Reshaping a nanobody against the FAD-binding domain of CarAd

How can a binder cover a surface where greasy side chains lie among charged ones, and exposed backbone groups need hydrogen-bond partners? This is the problem facing a nanobody at the FAD-binding domain of CarAd, a ferredoxin–NAD(P)+ reductase from Metapseudomonas resinovorans.

Target sequence: ISRMEAEVVEVRALTHDLLSVRLRTDGPANFLPGQFCLVEAEQLPGVVRAYSMANLKNPEGIWEFYIKRVPTGRFSPWLFENRKEGARLFLTGPMGTSFFR

Starting nanobody: QVQLQESGGGLVQAGGSLRLSCAASGRTDSIILMGWFRQAPGKEREFVAAIFWSNGNKYDADSVKGRFAISRDNAKNTVYLQMNSLKPEDTAVYYCAALVSDPGNLGRSGILYWGQGTQVTVSS

Here is the predicted structure of the unmutated complex.
Amino acid sequence: ISRMEAEVVEVRALTHDLLSVRLRTDGPANFLPGQFCLVEAEQLPGVVRAYSMANLKNPEGIWEFYIKRVPTGRFSPWLFENRKEGARLFLTGPMGTSFFR
Amino acid sequence: QVQLQESGGGLVQAGGSLRLSCAASGRTDSIILMGWFRQAPGKEREFVAAIFWSNGNKYDADSVKGRFAISRDNAKNTVYLQMNSLKPEDTAVYYCAALVSDPGNLGRSGILYWGQGTQVTVSS
């Protein structure tokens, strides 16, 4: 697996403290249900979070995550304050079991 | 909280081998996976390898595939990285990492914790 650069292409507020964030990578989004990626922002060096994908694999390179705001955390508050299309994030993955539940 | 203690770094000739170790302590019952990242001077930190704590499934970066092997000893809460056929481009600070379940997101997210790093230098 490798680290992929991703661009935020859509952000939707699902609730006051929950976002749907859709990212695009250059290549296809190849993952299985139940997998997750490690997610980083350039602006938050050393801060890494894992999130499970909320969508299905696709050739368009779309990775969707549901991210709850955790007020005492480092990543989700930053994301809520900086949520905009065109922002750059980095994904490492996919990881996790695909057939064991 | 989880604390991570690395060991095993050092200086080695190209083509040589090293074995890194990382012991986890503290709240280890929520560890999802442990692994290694590395950062060479002037470069971004990069993923190297990881192993799932529950089932032993392994992931590695393409750049180390076939040369590095990750393993675990669950009884000691320890992960190992066997590095073989080392090249000068493997020179970096190697960081142990542990991914811990984040209960604030109903188990659908995790927080990665870092060790302090151990230097690996591969001379030509």

All structures and binding changes here are computed by a model, not measured. Residues are numbered sequentially along each chain, without an antibody scheme. Each design is made from, and compared with, the best so far, called the reference.

1. Q: What happens with Gly104Glu and Leu112Tyr, both in the binder's CDR3 loop?

A: The result is a large predicted loss. In the reference, Gly104 grazes target Lys68, while Leu112 rests against target Val48 and hydrogen-bonds to it, backbone to backbone. Both replacements add bulk, but the design cannot be placed reliably, and neither can be blamed alone.

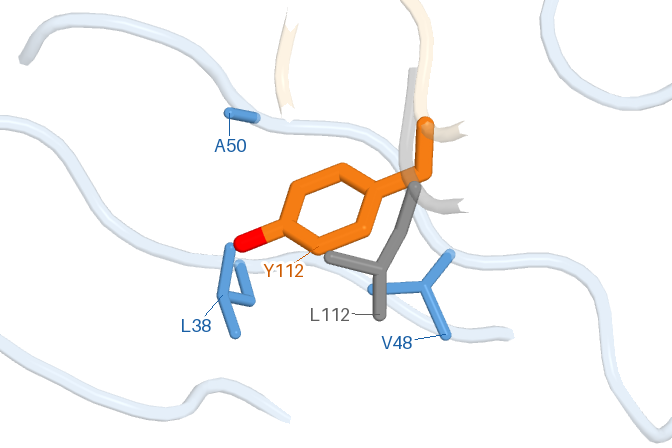
Leu112Tyr is shown with the old side chain gray, the new one orange, and target Leu38, Val48 and Ala50 blue. The close-ups each come from a single predicted structure, whose polar contacts are dashed; the discussion ignores those that don't recur across predictions.

2. Q: How does the binder fare with Asn57Leu in CDR2 and Leu99Ile in CDR3?

A: It suffers a large predicted loss. Position 57 only brushes target Thr97 either way. Ile99 keeps leucine's contacts with target Phe36 and Ala50 but loses target Leu38, and binder Leu112 loses its backbone bond to target Val48. Branching nearer the backbone may fit this hydrophobic patch poorly, though neither replacement is tested alone.

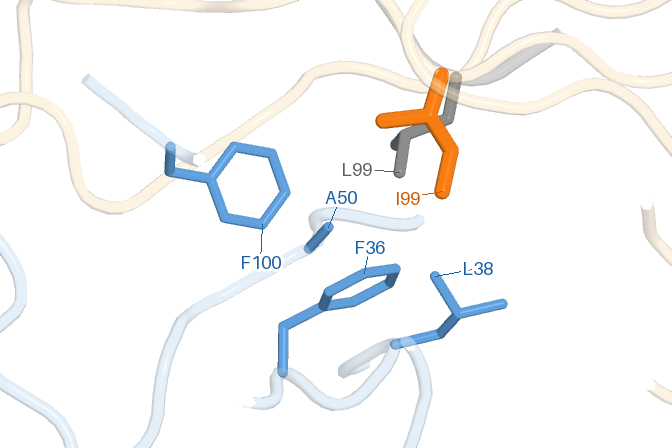
Leu99Ile appears among target Phe36, Leu38, Ala50 and Phe100.

3. Q: What does Ile111Leu do in CDR3?

A: It causes a large predicted loss. Isoleucine lies against target Arg49, which leucine hardly reaches. Binder Gly110 loses its backbone bond to target Ala50, and some packing on target Phe36 and Leu38 goes too, despite new contacts with target Met95 and Val48. Isoleucine's shape may help hold this stretch in position.

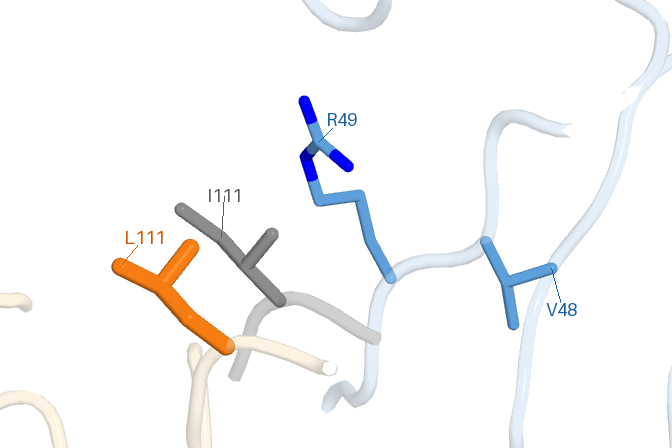
Ile111Leu is drawn beside target Val48 and Arg49.

4. Q: What follows from Gly110Val in CDR3?

A: A large predicted loss follows, leaving the starting nanobody as the reference. Glycine bonds to the backbone of target Ala50, whereas the valine design has no trustworthy modelled arrangement. A branched side chain probably crowds this close approach.

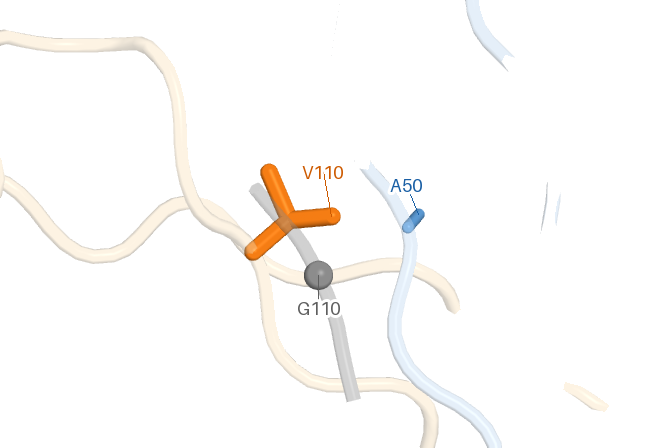
Gly110Val is shown with target Ala50.

5. Q: How does Arg108Pro in CDR3 turn out?

A: It brings a predicted gain and becomes the reference. Arginine's backbone bond to target Ser52 gives way to proline's packing against target Arg49 and Tyr51. The ring may steady the loop, and removing a positive charge near target Arg49 may also help.

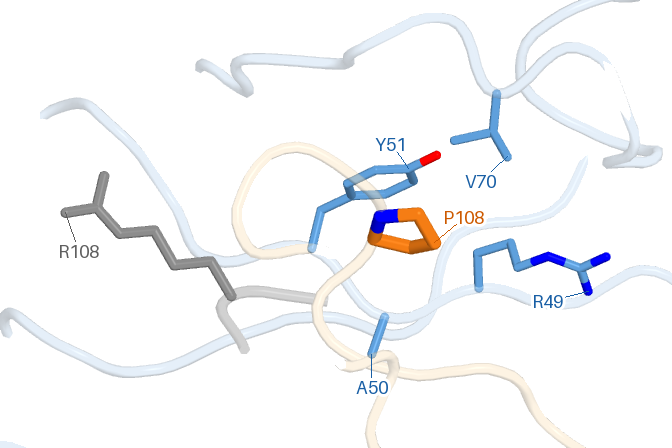
Arg108Pro appears with target Arg49, Ala50, Tyr51 and Val70.

6. Q: What is the effect of Gly110Ala in CDR3?

A: The model predicts a loss, so glycine stays. The backbone bond to target Ala50 survives, and the contacts therefore do not explain the result. Even a methyl group may be awkward here, or the loop may need glycine's flexibility.

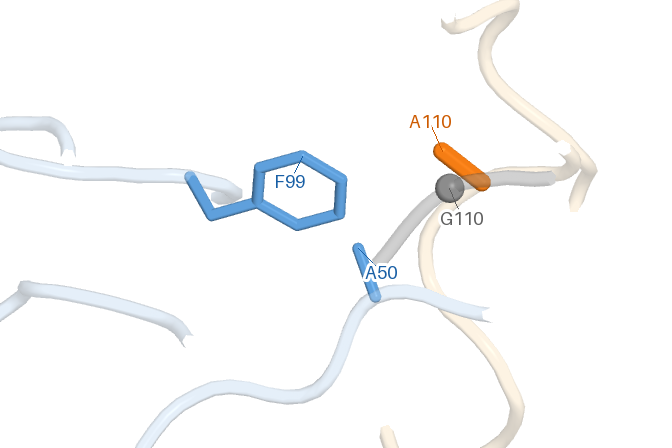
Gly110Ala is drawn with target Ala50 and Phe99.

7. Q: What comes of combining Ser101Arg and Gly107Ile in CDR3?

A: The pair yields a predicted gain, and both join Pro108 in the reference. Gly107 only skims target Tyr51 and Val70, whereas isoleucine nestles against target Leu18 and Tyr66. Binder position 101, previously without a steady partner, now grazes target Phe99 and Phe100. Elsewhere, binder Ile32 meets target Phe100, binder Phe52 meets target Arg101, and binder Asp102 forms a salt bridge with target Arg49. Burying more hydrophobic surface plausibly helps, but the credit belongs to the pair.

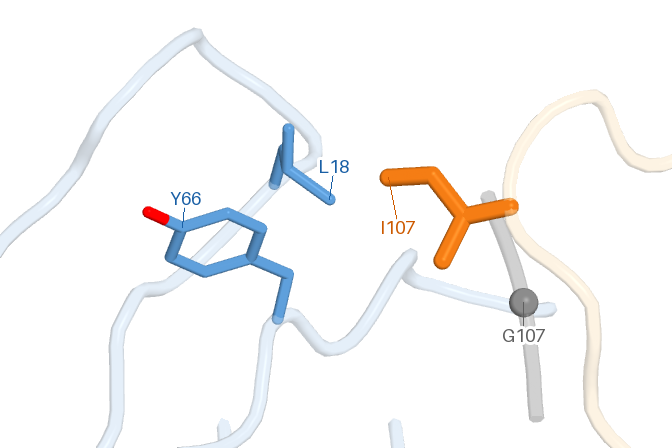
Gly107Ile is shown with target Leu18 and Tyr66.

8. Q: How does Gly110Asp in CDR3 compare?

A: It gives a large predicted loss and is dropped. In the reference, glycine's backbone hydrogen-bonds to target Arg49 and Ala50, but with aspartate no dependable complex emerges. As with valine and alanine, a side chain seems unwelcome, even one that could attract the nearby arginine.

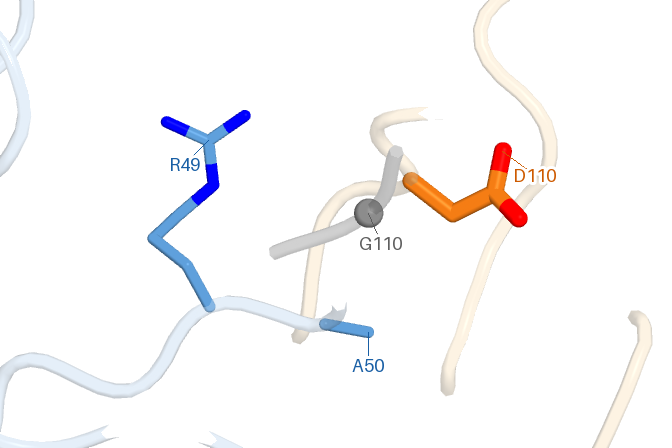
Gly110Asp appears beside target Arg49 and Ala50.

9. Q: What do Phe52Met and Asn55Asp do in CDR2?

A: Predicted binding is about the same, so the reference stands. Methionine keeps the ring's contacts with target Phe36 and Gly96 but not with target Met95 and Arg101. Position 55 shifts its faint touch from target Arg101 to Thr97, and binder Ile32 trades target Phe100 for Phe36. The added acid finds no salt bridge.

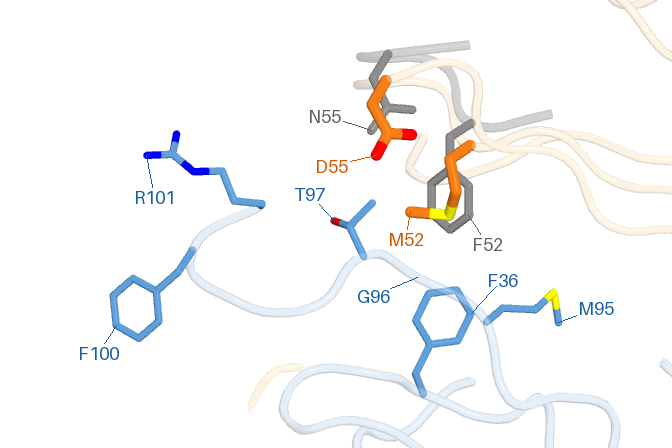
Phe52Met and Asn55Asp are drawn with target Phe36, Met95, Gly96, Thr97 and Arg101.

10. Q: What about Phe52Met alone?

A: No clear gain or loss is predicted. Methionine again holds only target Phe36 and Gly96, while binder Ile107 slips off target Leu18. The aromatic ring appears dispensable.

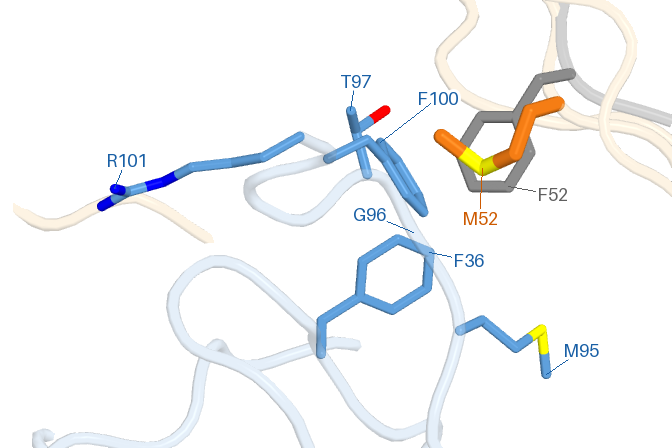
Phe52Met appears among target Phe36, Met95, Gly96 and Arg101.

11. Q: How do Ser54Asn in CDR2 and Ile111Thr in CDR3 fare?

A: The prediction is level, and neither is kept. Position 54 still just brushes target Arg101, which loses its packing with binder Phe52. Threonine exchanges isoleucine's packing on target Arg49 for a hydrogen bond, perhaps an even trade.

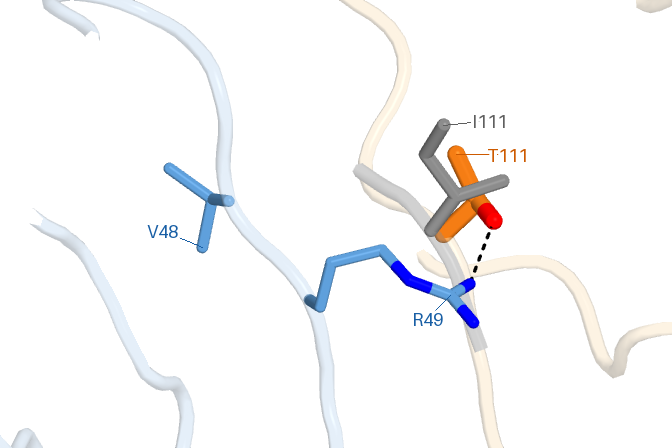
Ile111Thr is shown beside target Val48 and Arg49.

12. Q: What does Ser54Asn do by itself?

A: Predicted binding hardly moves. Serine's glancing contact with target Arg101 disappears, as does binder Phe52's packing there, suggesting that neither matters much.

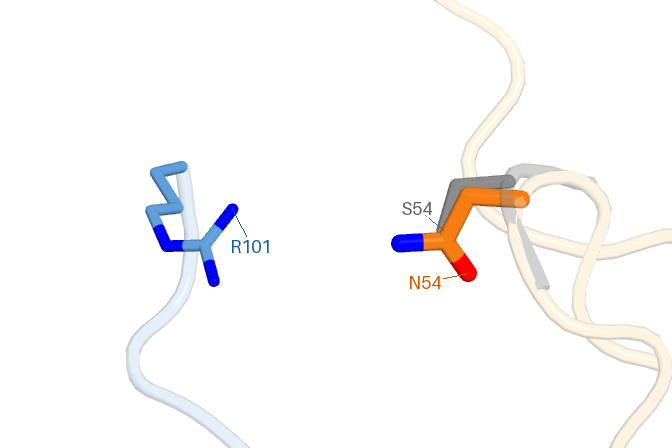
Ser54Asn is drawn with target Arg101.

13. Q: What if Ser54Asn is paired with Asn105Leu in CDR3?

A: The model calls it roughly a tie, and the reference stays. Asn54 has no lasting partner, while leucine turns a light touch on target Lys68 into packing. Lysine's carbon chain can accept a hydrophobic neighbour, but no benefit shows here.

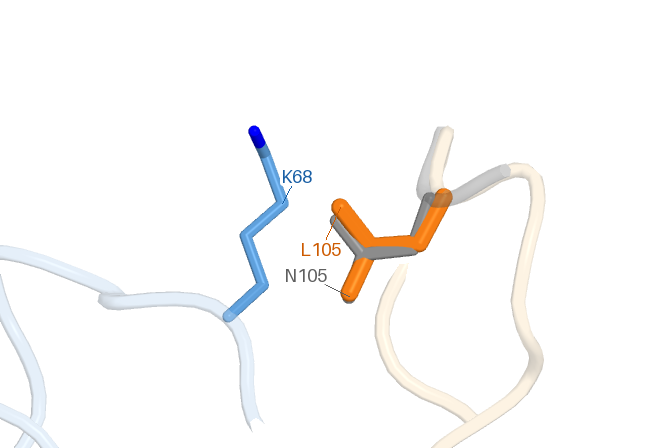
Asn105Leu appears with target Lys68.

14. Q: How does the binder respond to Phe52Glu in CDR2?

A: Predicted binding is essentially unchanged, and phenylalanine stays. Glutamate gives up target Phe36, Met95 and Arg101, but still lies against target Gly96 and adds a hydrogen bond to its backbone. Binder Ile32 and Tyr59 lose contact with target Phe100 and Ile1, respectively. The new bond may offset the lost packing.

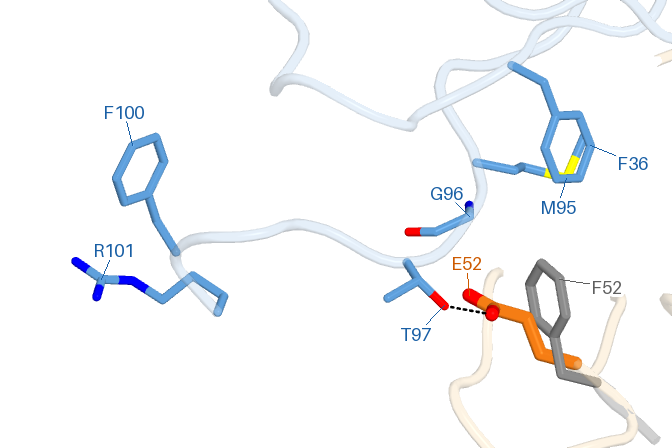
Phe52Glu is shown among target Phe36, Met95, Gly96 and Arg101.

15. Q: What results from Phe52Met with Asn57Gly, both in CDR2?

A: The predicted effect is neutral, so neither carries forward. Methionine again touches target Phe36 and Gly96, and binder Ile32 also reaches target Phe36. Glycine gives up a marginal contact with target Thr97, apparently at little cost.

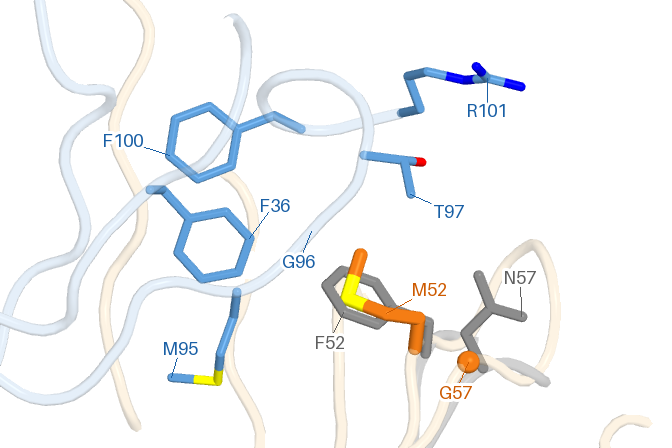
Phe52Met and Asn57Gly appear with target Phe36, Met95, Gly96, Thr97 and Arg101.

16. Q: What is the outcome of Ser54Gly in CDR2?

A: Predicted binding holds steady, as does the reference. The slight touch on target Arg101 vanishes. Since both glycine and asparagine are tolerated, this position probably contributes little.

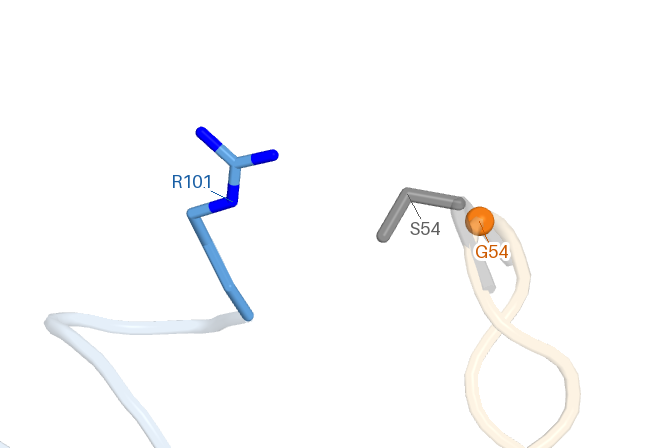
Ser54Gly is drawn with target Arg101.

17. Q: How does Ile111Thr perform alone?

A: It is predicted to be on a par with the reference and is not adopted. A hydrogen bond to target Arg49 again replaces packing. Threonine and isoleucine both branch at the first side-chain carbon, which favors an extended backbone. That may explain why leucine, tried on an earlier reference, fares differently.

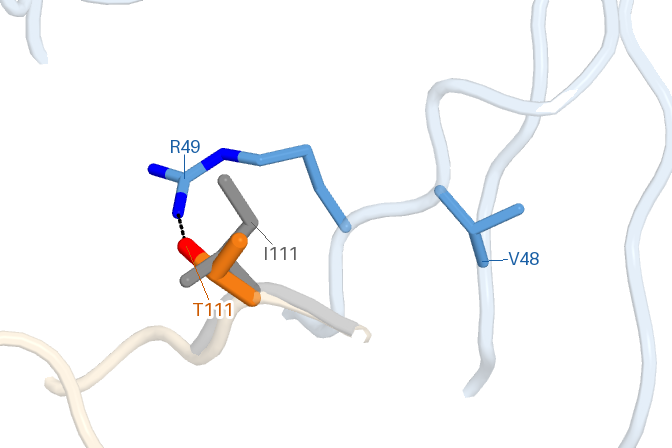
Ile111Thr appears with target Val48 and Arg49.

The best overall is design 7, carrying Ser101Arg, Gly107Ile and Arg108Pro. It shows a large predicted gain over the start, with a confidently modelled interface in which Pro108 now rests against target Phe100.

Final nanobody: QVQLQESGGGLVQAGGSLRLSCAASGRTDSIILMGWFRQAPGKEREFVAAIFWSNGNKYDADSVKGRFAISRDNAKNTVYLQMNSLKPEDTAVYYCAALVRDPGNLIPSGILYWGQGTQVTVSS

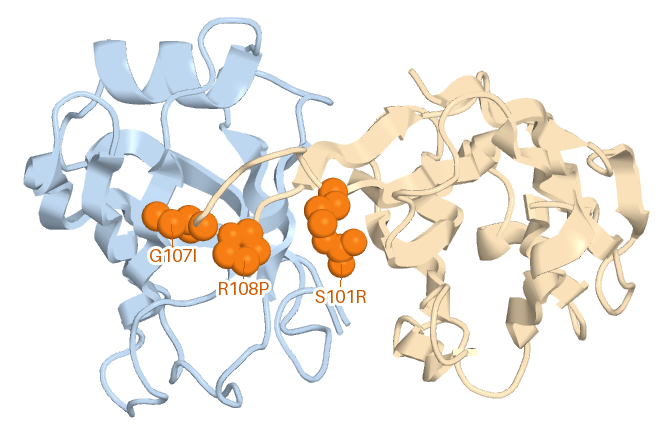
The final complex shows the target in pale blue and the binder in pale orange, with side chains that differ from the start as orange spheres.

The predictions favor a CDR3 that pairs with the target's strand, with binder Gly110 and Leu112 bonding to the backbones of target Ala50 and Val48. Around this pairing, they favor isoleucine or threonine at 111 beside target Arg49, and leucine at 99 on target Phe36, Leu38 and Ala50. The gains come from proline at 108 and from hydrophobic Ile107 together with binder Arg101.

The binder's other contacts include Glu44 paired with target Arg3, Phe47, Tyr59 and Asp60 around target Ile1, and Trp114 bonded to target Gly46, all untested by replacement. Binder positions 52 and 54 accept varied side chains without predicted benefit. The predictions argue against a side chain at 110, leucine at 111, and the combinations Gly104Glu with Leu112Tyr and Asn57Leu with Leu99Ile.